The target is UPF0237 protein DIP1286 from Corynebacterium diphtheriae.

Target sequence: MFAIISVTGADHTGIIAAVATKCADLGVNINNVSQTIMDGYFTMILHVSFDDSATDIATIQESMADVEKDQNLVIRIQSQAIFDAMNII

Starting minibinder sequence: SSEEKELIKMLEKYRKETKKLFKKAKTKQEKKFAKFILANINYDIENPDEGMSVEAEEKYILSLIKFLKIMIKKNQ

In silico complex, binder last:
């Protein structure tokens, strides 16, 4: 299954490591990363894949709550269906 | 439910704001990011029961909008 992970918040050391470590722990493969930092504000978009017999979006979202709290971030996991909707605007 | 109605009303407000930012956007990257925000908002309006509180959803959408505003200002 393919999904998008969105990460935003104030920029600080360790954001990418914390998110990537959690992905590895969940068996979530990172296929592509796009990040931008402007005026101390961090945004990162991850294209990921995972075995949907092993985990799901709700589980990944729940597990990322620890990273959100620890790193003071906003993290959302959404299905690849969001990409298809981007062409309809 | 009243929570779903509150969520949709909030999302419709931010959809309107994001559409205004899309019109102000000058670069392909800015327009693409605005479309990403709109896709998130439209999906959440259509699926209001999918796991995020009104507070969490607002925090998420506002964080994306804040970044888009920074992008647009930096490229002016």
């Amino acid at each position: 299954m393919f999904a998008i992970i969105s990460v935003t918040g104030a920029d600080h050391t360790g954001i990418i490591a914390a998110v990537a470590t959690k992905c590895a722990d969940l068996g979530v493969n990172i296929n592509n990363v796009s990040q931008t930092i402007m005026d101390g504000y961090f945004t990162m978009i991850l294209h990921v894949s995972f075995d949907d017999s092993a985990t799901d979006i709700a589980t990944i979202q729940e597990s990322m709550a620890d990273v959100e709290k620890d790193q003071n971030l906003v993290i959302r996991i959404q299905s690849q269906a969001i990409f298809d909707a981007m062409n309809i605007i | 439910s009243s929570e779903e109605k509150e969520l949709i009303k909030m999302l419709e407000k931010y959809r309107k704001e994001t559409k205004k930012l899309f019109k102000k956007a000058k670069t392909k990257q800015e327009k693409k990011f605005a479309k990403f925000i709109l896709a998130n908002i439209n999906y959440d309006i259509e699926n209001p029961d999918e796991g995020m509180s009104v507070e969490a959803e607002e925090k998420y959408i506002l964080s994306l909008i804040k970044f888009l505003k920074i992008m647009i200002k930096k490229n002016q």

All structures and changes in binding described here are computed predictions, not laboratory measurements.

What happens when the starting binder, the first parent, gets threonine in place of Asn40 and methionine in place of Phe67?

Result: Predicted affinity increases greatly, and this mutant becomes the parent. On binder helix 2, Asn40 hydrogen-bonds to target Gln78, which Thr40 only brushes. On helix 3, Met67 keeps the ring's contacts with target Thr36, Tyr41 and Thr43, but trades Met38 for Phe42. Binder Gln29 also gains a hydrogen bond to target Thr36. This comparison alone cannot divide the credit between the mutations.

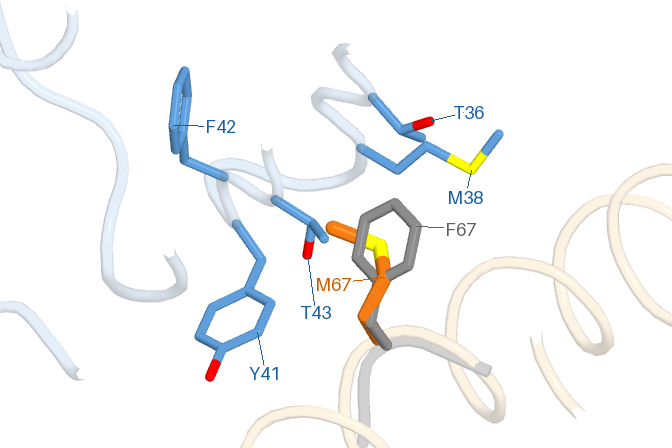
Methionine (orange) in place of binder Phe67 (gray), with target Thr36, Met38, Tyr41, Phe42 and Thr43 in blue. Throughout, dashed lines are the polar contacts of just the one model drawn; only those that persist from model to model count as bonds in the text.

How does the new parent respond to glutamine in place of Asp44, on helix 2?

Result: The mutant probably ranks lower, so the parent stays. A salt bridge with target Arg76 becomes a hydrogen bond, and binder Phe36 and Ala39 lose their packing against target Phe83, while contacts form at Met86 and Ile88. These mixed shifts point to no single cause.

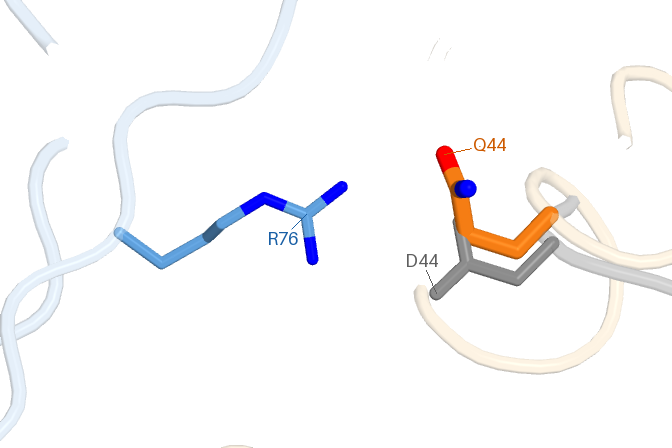
Glutamine in place of binder Asp44, with target Arg76.

What comes of combining lysine in place of Gln29, glycine in place of Ala39, alanine in place of Gly51 and phenylalanine in place of Tyr60?

Result: Predicted affinity is about the same, and the parent is kept. Hydrogen bonds to target Thr36 and Ser6 disappear, and Gly39, lacking a side chain, loses alanine's packing against target Phe83 and Met86. Ala51 only grazes target Arg76. Phe60 still lies against target Ser6, Val74 and Arg76 and adds Gln78, so gains may offset losses.

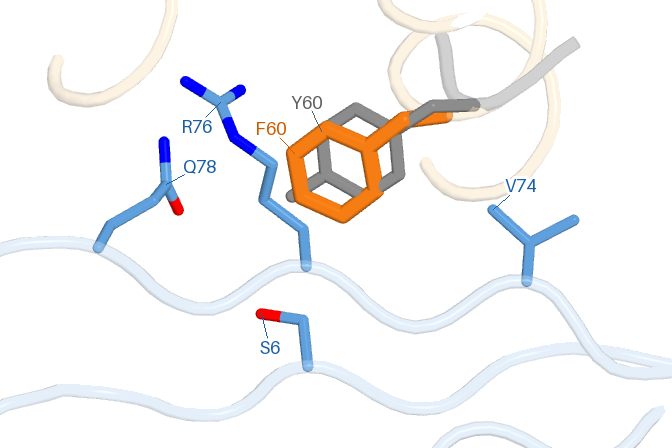
Phenylalanine in place of binder Tyr60, with target Ser6, Val74, Arg76 and Gln78.

What about tyrosine in place of Phe22, on helix 1, with leucine in place of Met52, in a loop?

Result: The mutant ranks about level with the parent, which stays. Neither ring at position 22 makes lasting contact with the target. Leu52 preserves methionine's contact with target Arg76 and adds Gln61, suggesting that either hydrophobic side chain can serve here.

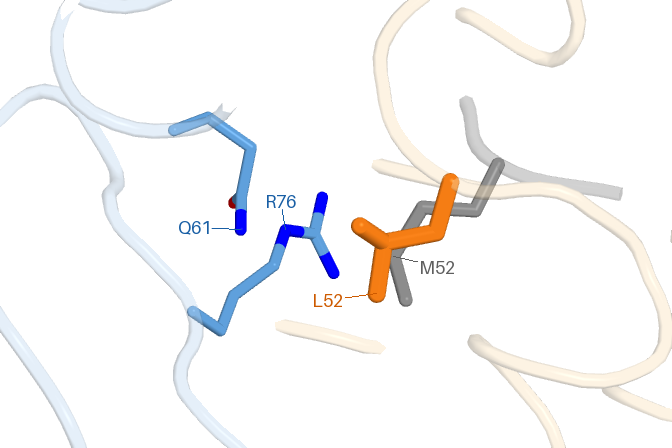
Leucine in place of binder Met52, with target Gln61 and Arg76.

On its own, what does lysine in place of Gln29 do?

Result: Predicted binding hardly changes, and the mutation is not adopted. From helix 2, lysine hydrogen-bonds to target Thr36 as glutamine does. Both are long, polar hydrogen-bond donors, which may make them interchangeable here.

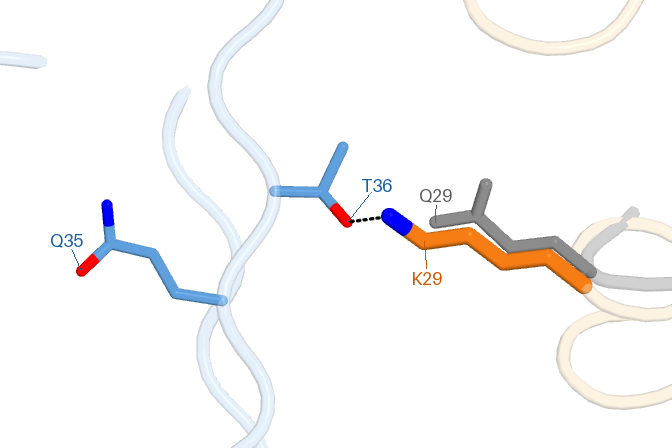
Lysine in place of binder Gln29, with target Gln35 and Thr36.

One turn along that helix, how does glutamine in place of Lys32 fare?

Result: It is predicted to weaken binding slightly, so Lys32 stays. The lysine has no consistent target contact in the parent, and glutamine only skims Asn87, Ile88 and Ile89 at the target's C-terminus. The contacts do not explain the small decline.

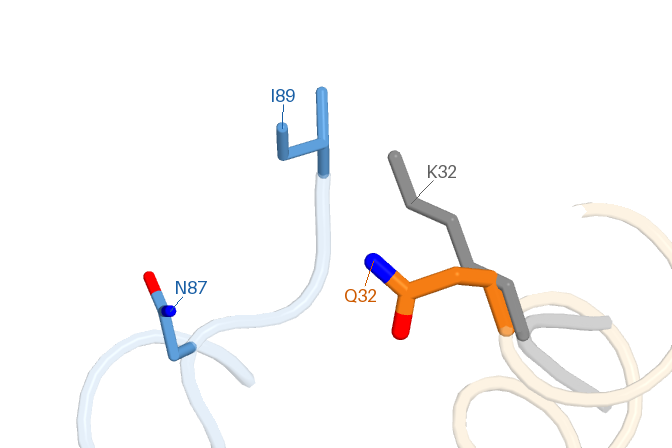
Glutamine in place of binder Lys32, with target Asn87 and Ile89.

What follows from putting phenylalanine back in place of Met67 while keeping Thr40?

Result: Predicted affinity decreases, and the parent keeps Met67. The ring regains target Met38 and gives up Phe42. Two hydrogen bonds also vanish, from binder Gln29 to target Thr36 and from the backbone of binder Ser63 to target Tyr41. This reversal isolates a contribution from methionine, whose flexible chain may fit against the target's strands better than a rigid ring.

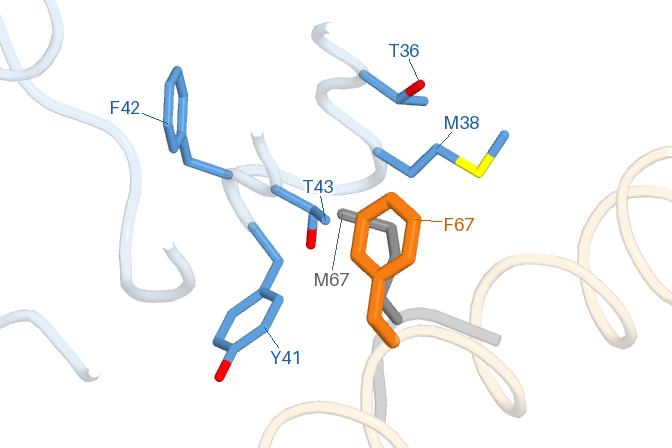
Phenylalanine in place of binder Met67, with target Thr36, Met38, Tyr41, Phe42 and Thr43.

What is the effect of tryptophan in place of Lys35, on helix 2?

Result: By the model, this mutant is less likely to bind, and it is set aside. Lys35 rests against target Ile88, whereas tryptophan spreads over Phe83, Met86, Asn87 and Ile89 and hydrogen-bonds to the Met86 backbone. Meanwhile, binder Met67 loses target Thr36. The bulky ring may gain its local contacts at the expense of the fit elsewhere.

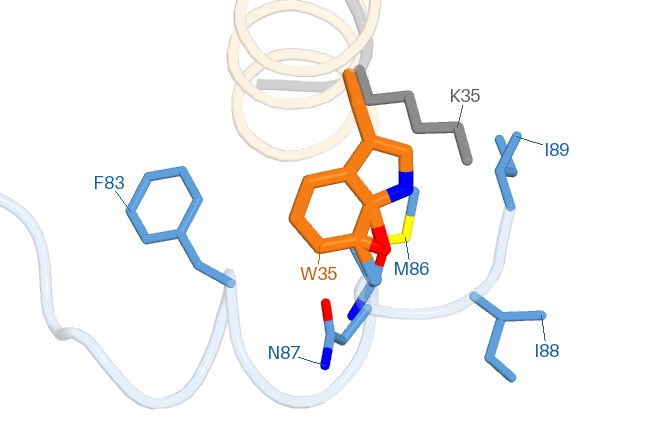
Tryptophan in place of binder Lys35, with target Phe83, Met86, Asn87, Ile88 and Ile89.

How does the binder fare with two loop mutations, alanine in place of Gly51 and leucine in place of Met52?

Result: It ranks about the same, leaving the parent unchanged. Ala51 scarcely reaches target Arg76, and Leu52 takes over methionine's packing against that residue. The loop appears to tolerate these conservative changes.

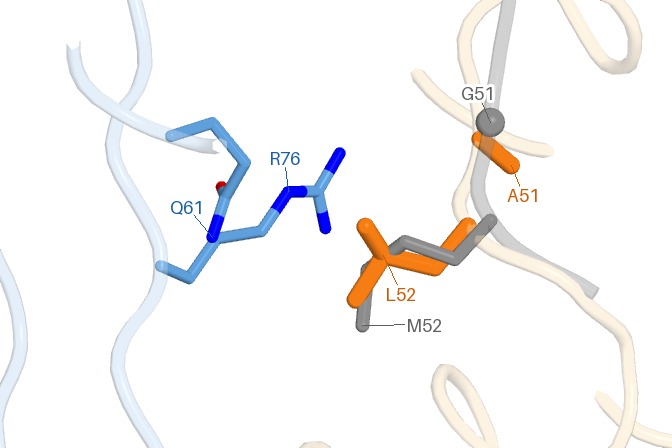
Alanine in place of binder Gly51 and leucine in place of Met52, with target Gln61 and Arg76.

What happens with lysine in place of Gln29, histidine in place of Phe33, leucine in place of Met52 and phenylalanine in place of Tyr60?

Result: The combination is predicted to improve binding, and all four mutations pass into the new parent. Lys29 keeps the hydrogen bond to target Thr36 and also packs against it, while His33 has less contact with target Thr43 than phenylalanine does. Leu52 adds target Gln61. Phe60, lacking a hydroxyl, loses the hydrogen bond to target Ser6 but retains the ring's packing. Only His33 is absent from the earlier neutral mutants, but the gain could belong to the combination as a whole.

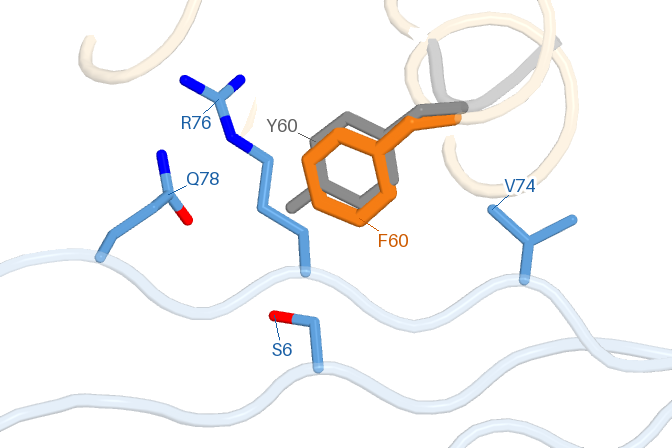
Phenylalanine in place of binder Tyr60, with target Ser6, Val74, Arg76 and Gln78.

In this parent, what does isoleucine in place of Met67 do?

Result: It is predicted to impair binding, so Met67 remains. Methionine sits against target Thr36, Tyr41 and Thr43, all of which isoleucine only brushes, and binder Lys29 loses its hydrogen bond to target Thr36. Hydrophobicity alone seems insufficient, as the shorter, branched side chain probably lacks methionine's reach and flexibility.

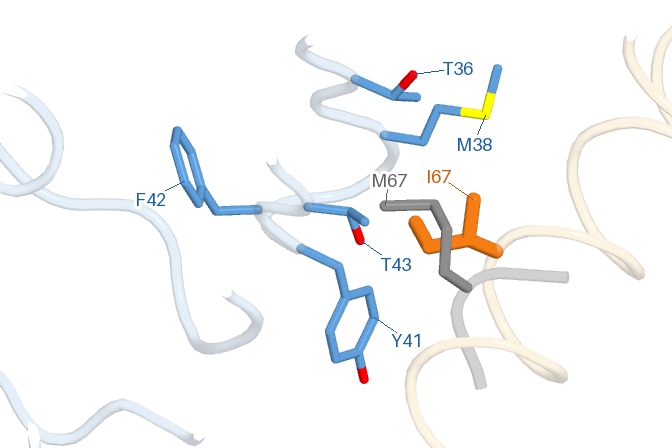
Isoleucine in place of binder Met67, with target Thr36, Met38, Tyr41, Phe42 and Thr43.

Where does a mutant rank with lysine in place of Glu12, glutamine in place of Asp44, alanine in place of Gly51 and histidine in place of Phe60?

Result: It ranks roughly alongside the parent, which is retained. Position 12, on helix 1, has no stable target contact, and position 51 remains marginal. Gln44 gives up the salt bridge with target Arg76. His60 keeps packing against Arg76 and loses target Val74, but hydrogen-bonds to Ser6. That bond, with a new one from binder Tyr43 to target Ser79, may compensate.

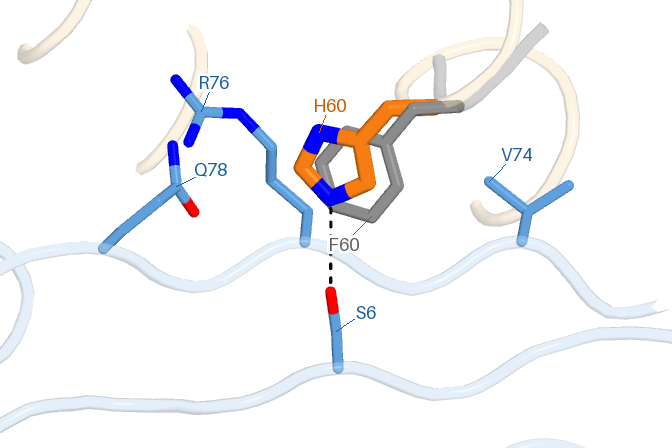
Histidine in place of binder Phe60, with target Ser6, Val74, Arg76 and Gln78.

What about methionine in place of Asp44?

Result: Predicted affinity is essentially unchanged, and Asp44 stays. The uncharged methionine only grazes target Arg76 and Gln78, so the salt bridge with Arg76 appears dispensable, at least in this parent.

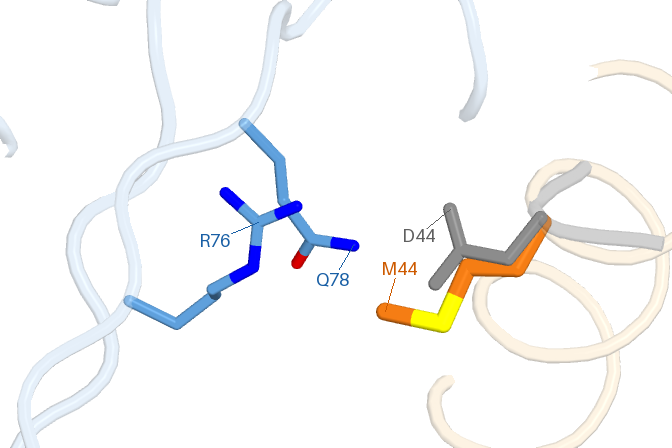
Methionine in place of binder Asp44, with target Arg76 and Gln78.

How does the binder respond to isoleucine in place of Phe36, asparagine in place of Thr40, tyrosine in place of Phe60 and tryptophan in place of Lys74?

Result: The mutant ranks far lower and is dropped. The model cannot place it on the target with confidence, so its contacts are unknown. In the parent, Phe36 lies among target Ile4, Ile45, Phe83, Ile88 and Ile89, Thr40 hydrogen-bonds to target Gln78, and Lys74 rests against target Met38. Asn40 and Tyr60 both occur in the starting binder, so losing the ring at 36 or adding bulk at 74 is a plausible cause, though neither is isolated.

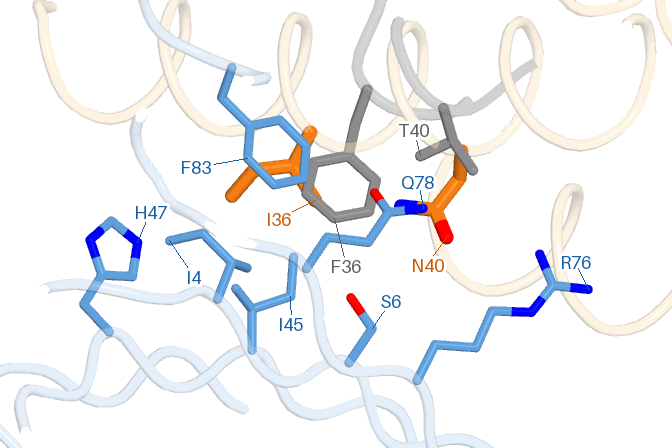
Isoleucine in place of binder Phe36 and asparagine in place of Thr40, with target residues including Ile4, Ile45, Gln78 and Phe83.

What does aspartate in place of Glu57, on helix 3, do?

Result: Predicted affinity increases slightly, making this mutant the parent. Glu57 forms a salt bridge with target Arg76, whereas aspartate, with the same charge but one methylene fewer, hardly reaches it. The contacts leave the gain unexplained.

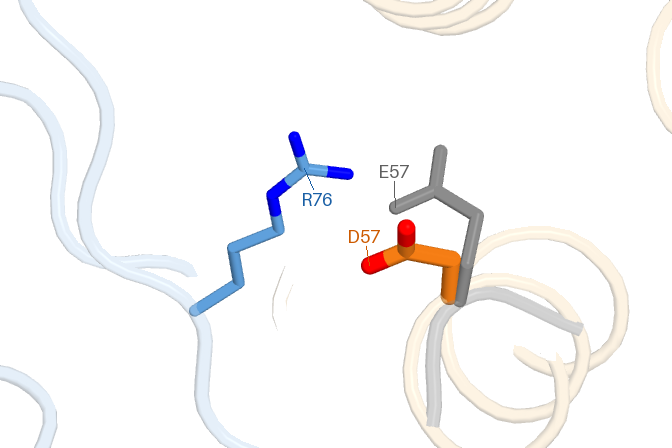
Aspartate in place of binder Glu57, with target Arg76.

What comes of tyrosine in place of Phe22, phenylalanine in place of His33, asparagine in place of Thr40 and glutamine in place of Asp44?

Result: Together they are predicted to weaken binding, and none is kept. Tyr22 has no steady partner, Phe33 restores packing against target Thr43, and Asn40 keeps the hydrogen bond to target Gln78 while adding Phe83. Gln44 loses the salt bridge with target Arg76. That bridge might matter more once position 57 no longer supplies one, but the reversals at 33 and 40 could also be responsible.

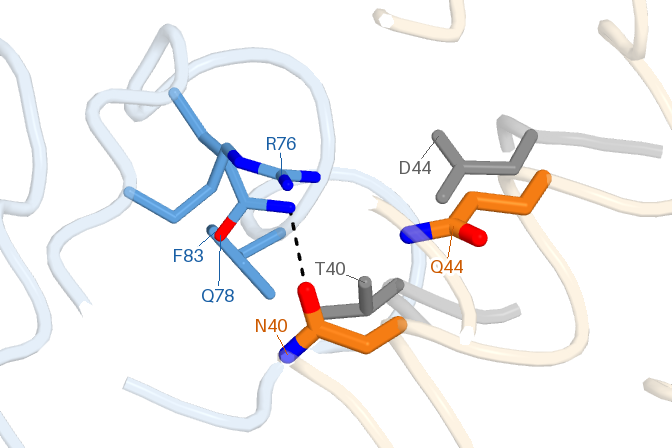
Asparagine in place of binder Thr40 and glutamine in place of Asp44, with target Arg76, Gln78 and Phe83.

What happens with asparagine in place of Thr40, glutamate in place of Asp49, histidine in place of Phe60 and glutamine in place of Met67?

Result: The model finds this mutant far less likely to bind, and the parent stands. Asn40 still hydrogen-bonds to target Gln78, and loop position 49 makes no lasting contact. His60 retains target Arg76 but loses Ser6 and Val74, and binder Asp44 loses its salt bridge. Gln67 hydrogen-bonds to target Thr43 but loses Phe42. Burying polar groups at both 60 and 67 may be costly, although no single mutation can take the blame.

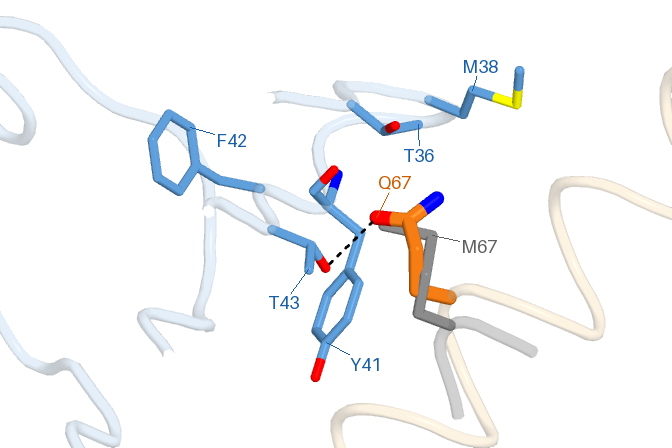
Glutamine in place of binder Met67, with target Thr36, Met38, Tyr41, Phe42 and Thr43.

The best design overall carries Lys29, His33, Thr40, Leu52, Asp57, Phe60 and Met67. It ranks far higher than the starting binder, and its interface is predicted with moderate confidence.

Final sequence: SSEEKELIKMLEKYRKETKKLFKKAKTKKEKKHAKFILATINYDIENPDEGLSVEADEKFILSLIKMLKIMIKKNQ

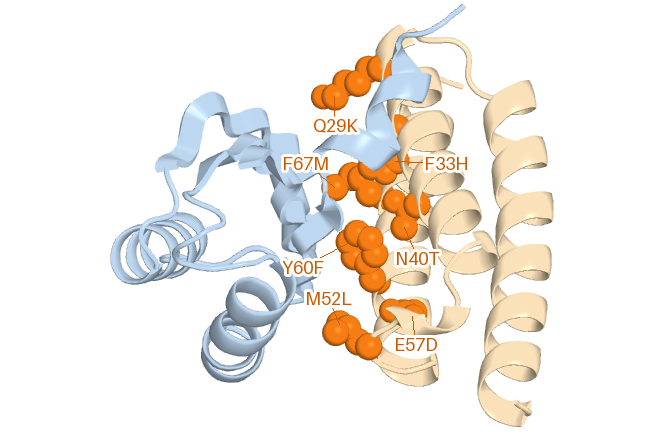
The final complex, with the target pale blue, the binder pale orange and the side chains that differ from the start as orange spheres.

Against this target, the predictions favor an interface carried by binder helices 2 and 3. The clearest preference is a long, flexible, nonpolar side chain at 67, against target Thr36, Tyr41, Phe42 and Thr43, where methionine outranks phenylalanine and isoleucine. The best design also sets aromatic rings at 36, against target Ile4, Ile45 and Phe83, and at 60, against target Ser6, Val74 and Arg76, though neither position is tested alone. Binder Tyr43, Ile70 and Met71 add packing but are never varied.

Around this core, the favored design has hydrogen-bonding side chains at 29, 40 and 63, facing target Thr36, Gln78 and Thr8 respectively. Binder Asp44 pairs with target Arg76 and binder Lys74 with target Asp39, yet an extra salt bridge need not help, since the shorter acid is slightly preferred at 57.

The predictions argue against tryptophan at 35, mildly against glutamine at 32, and strongly against the combinations that include isoleucine at 36 with tryptophan at 74, or polar residues at both 60 and 67. Overall, they seem to favor side chains that fit the surface over those that simply add contacts.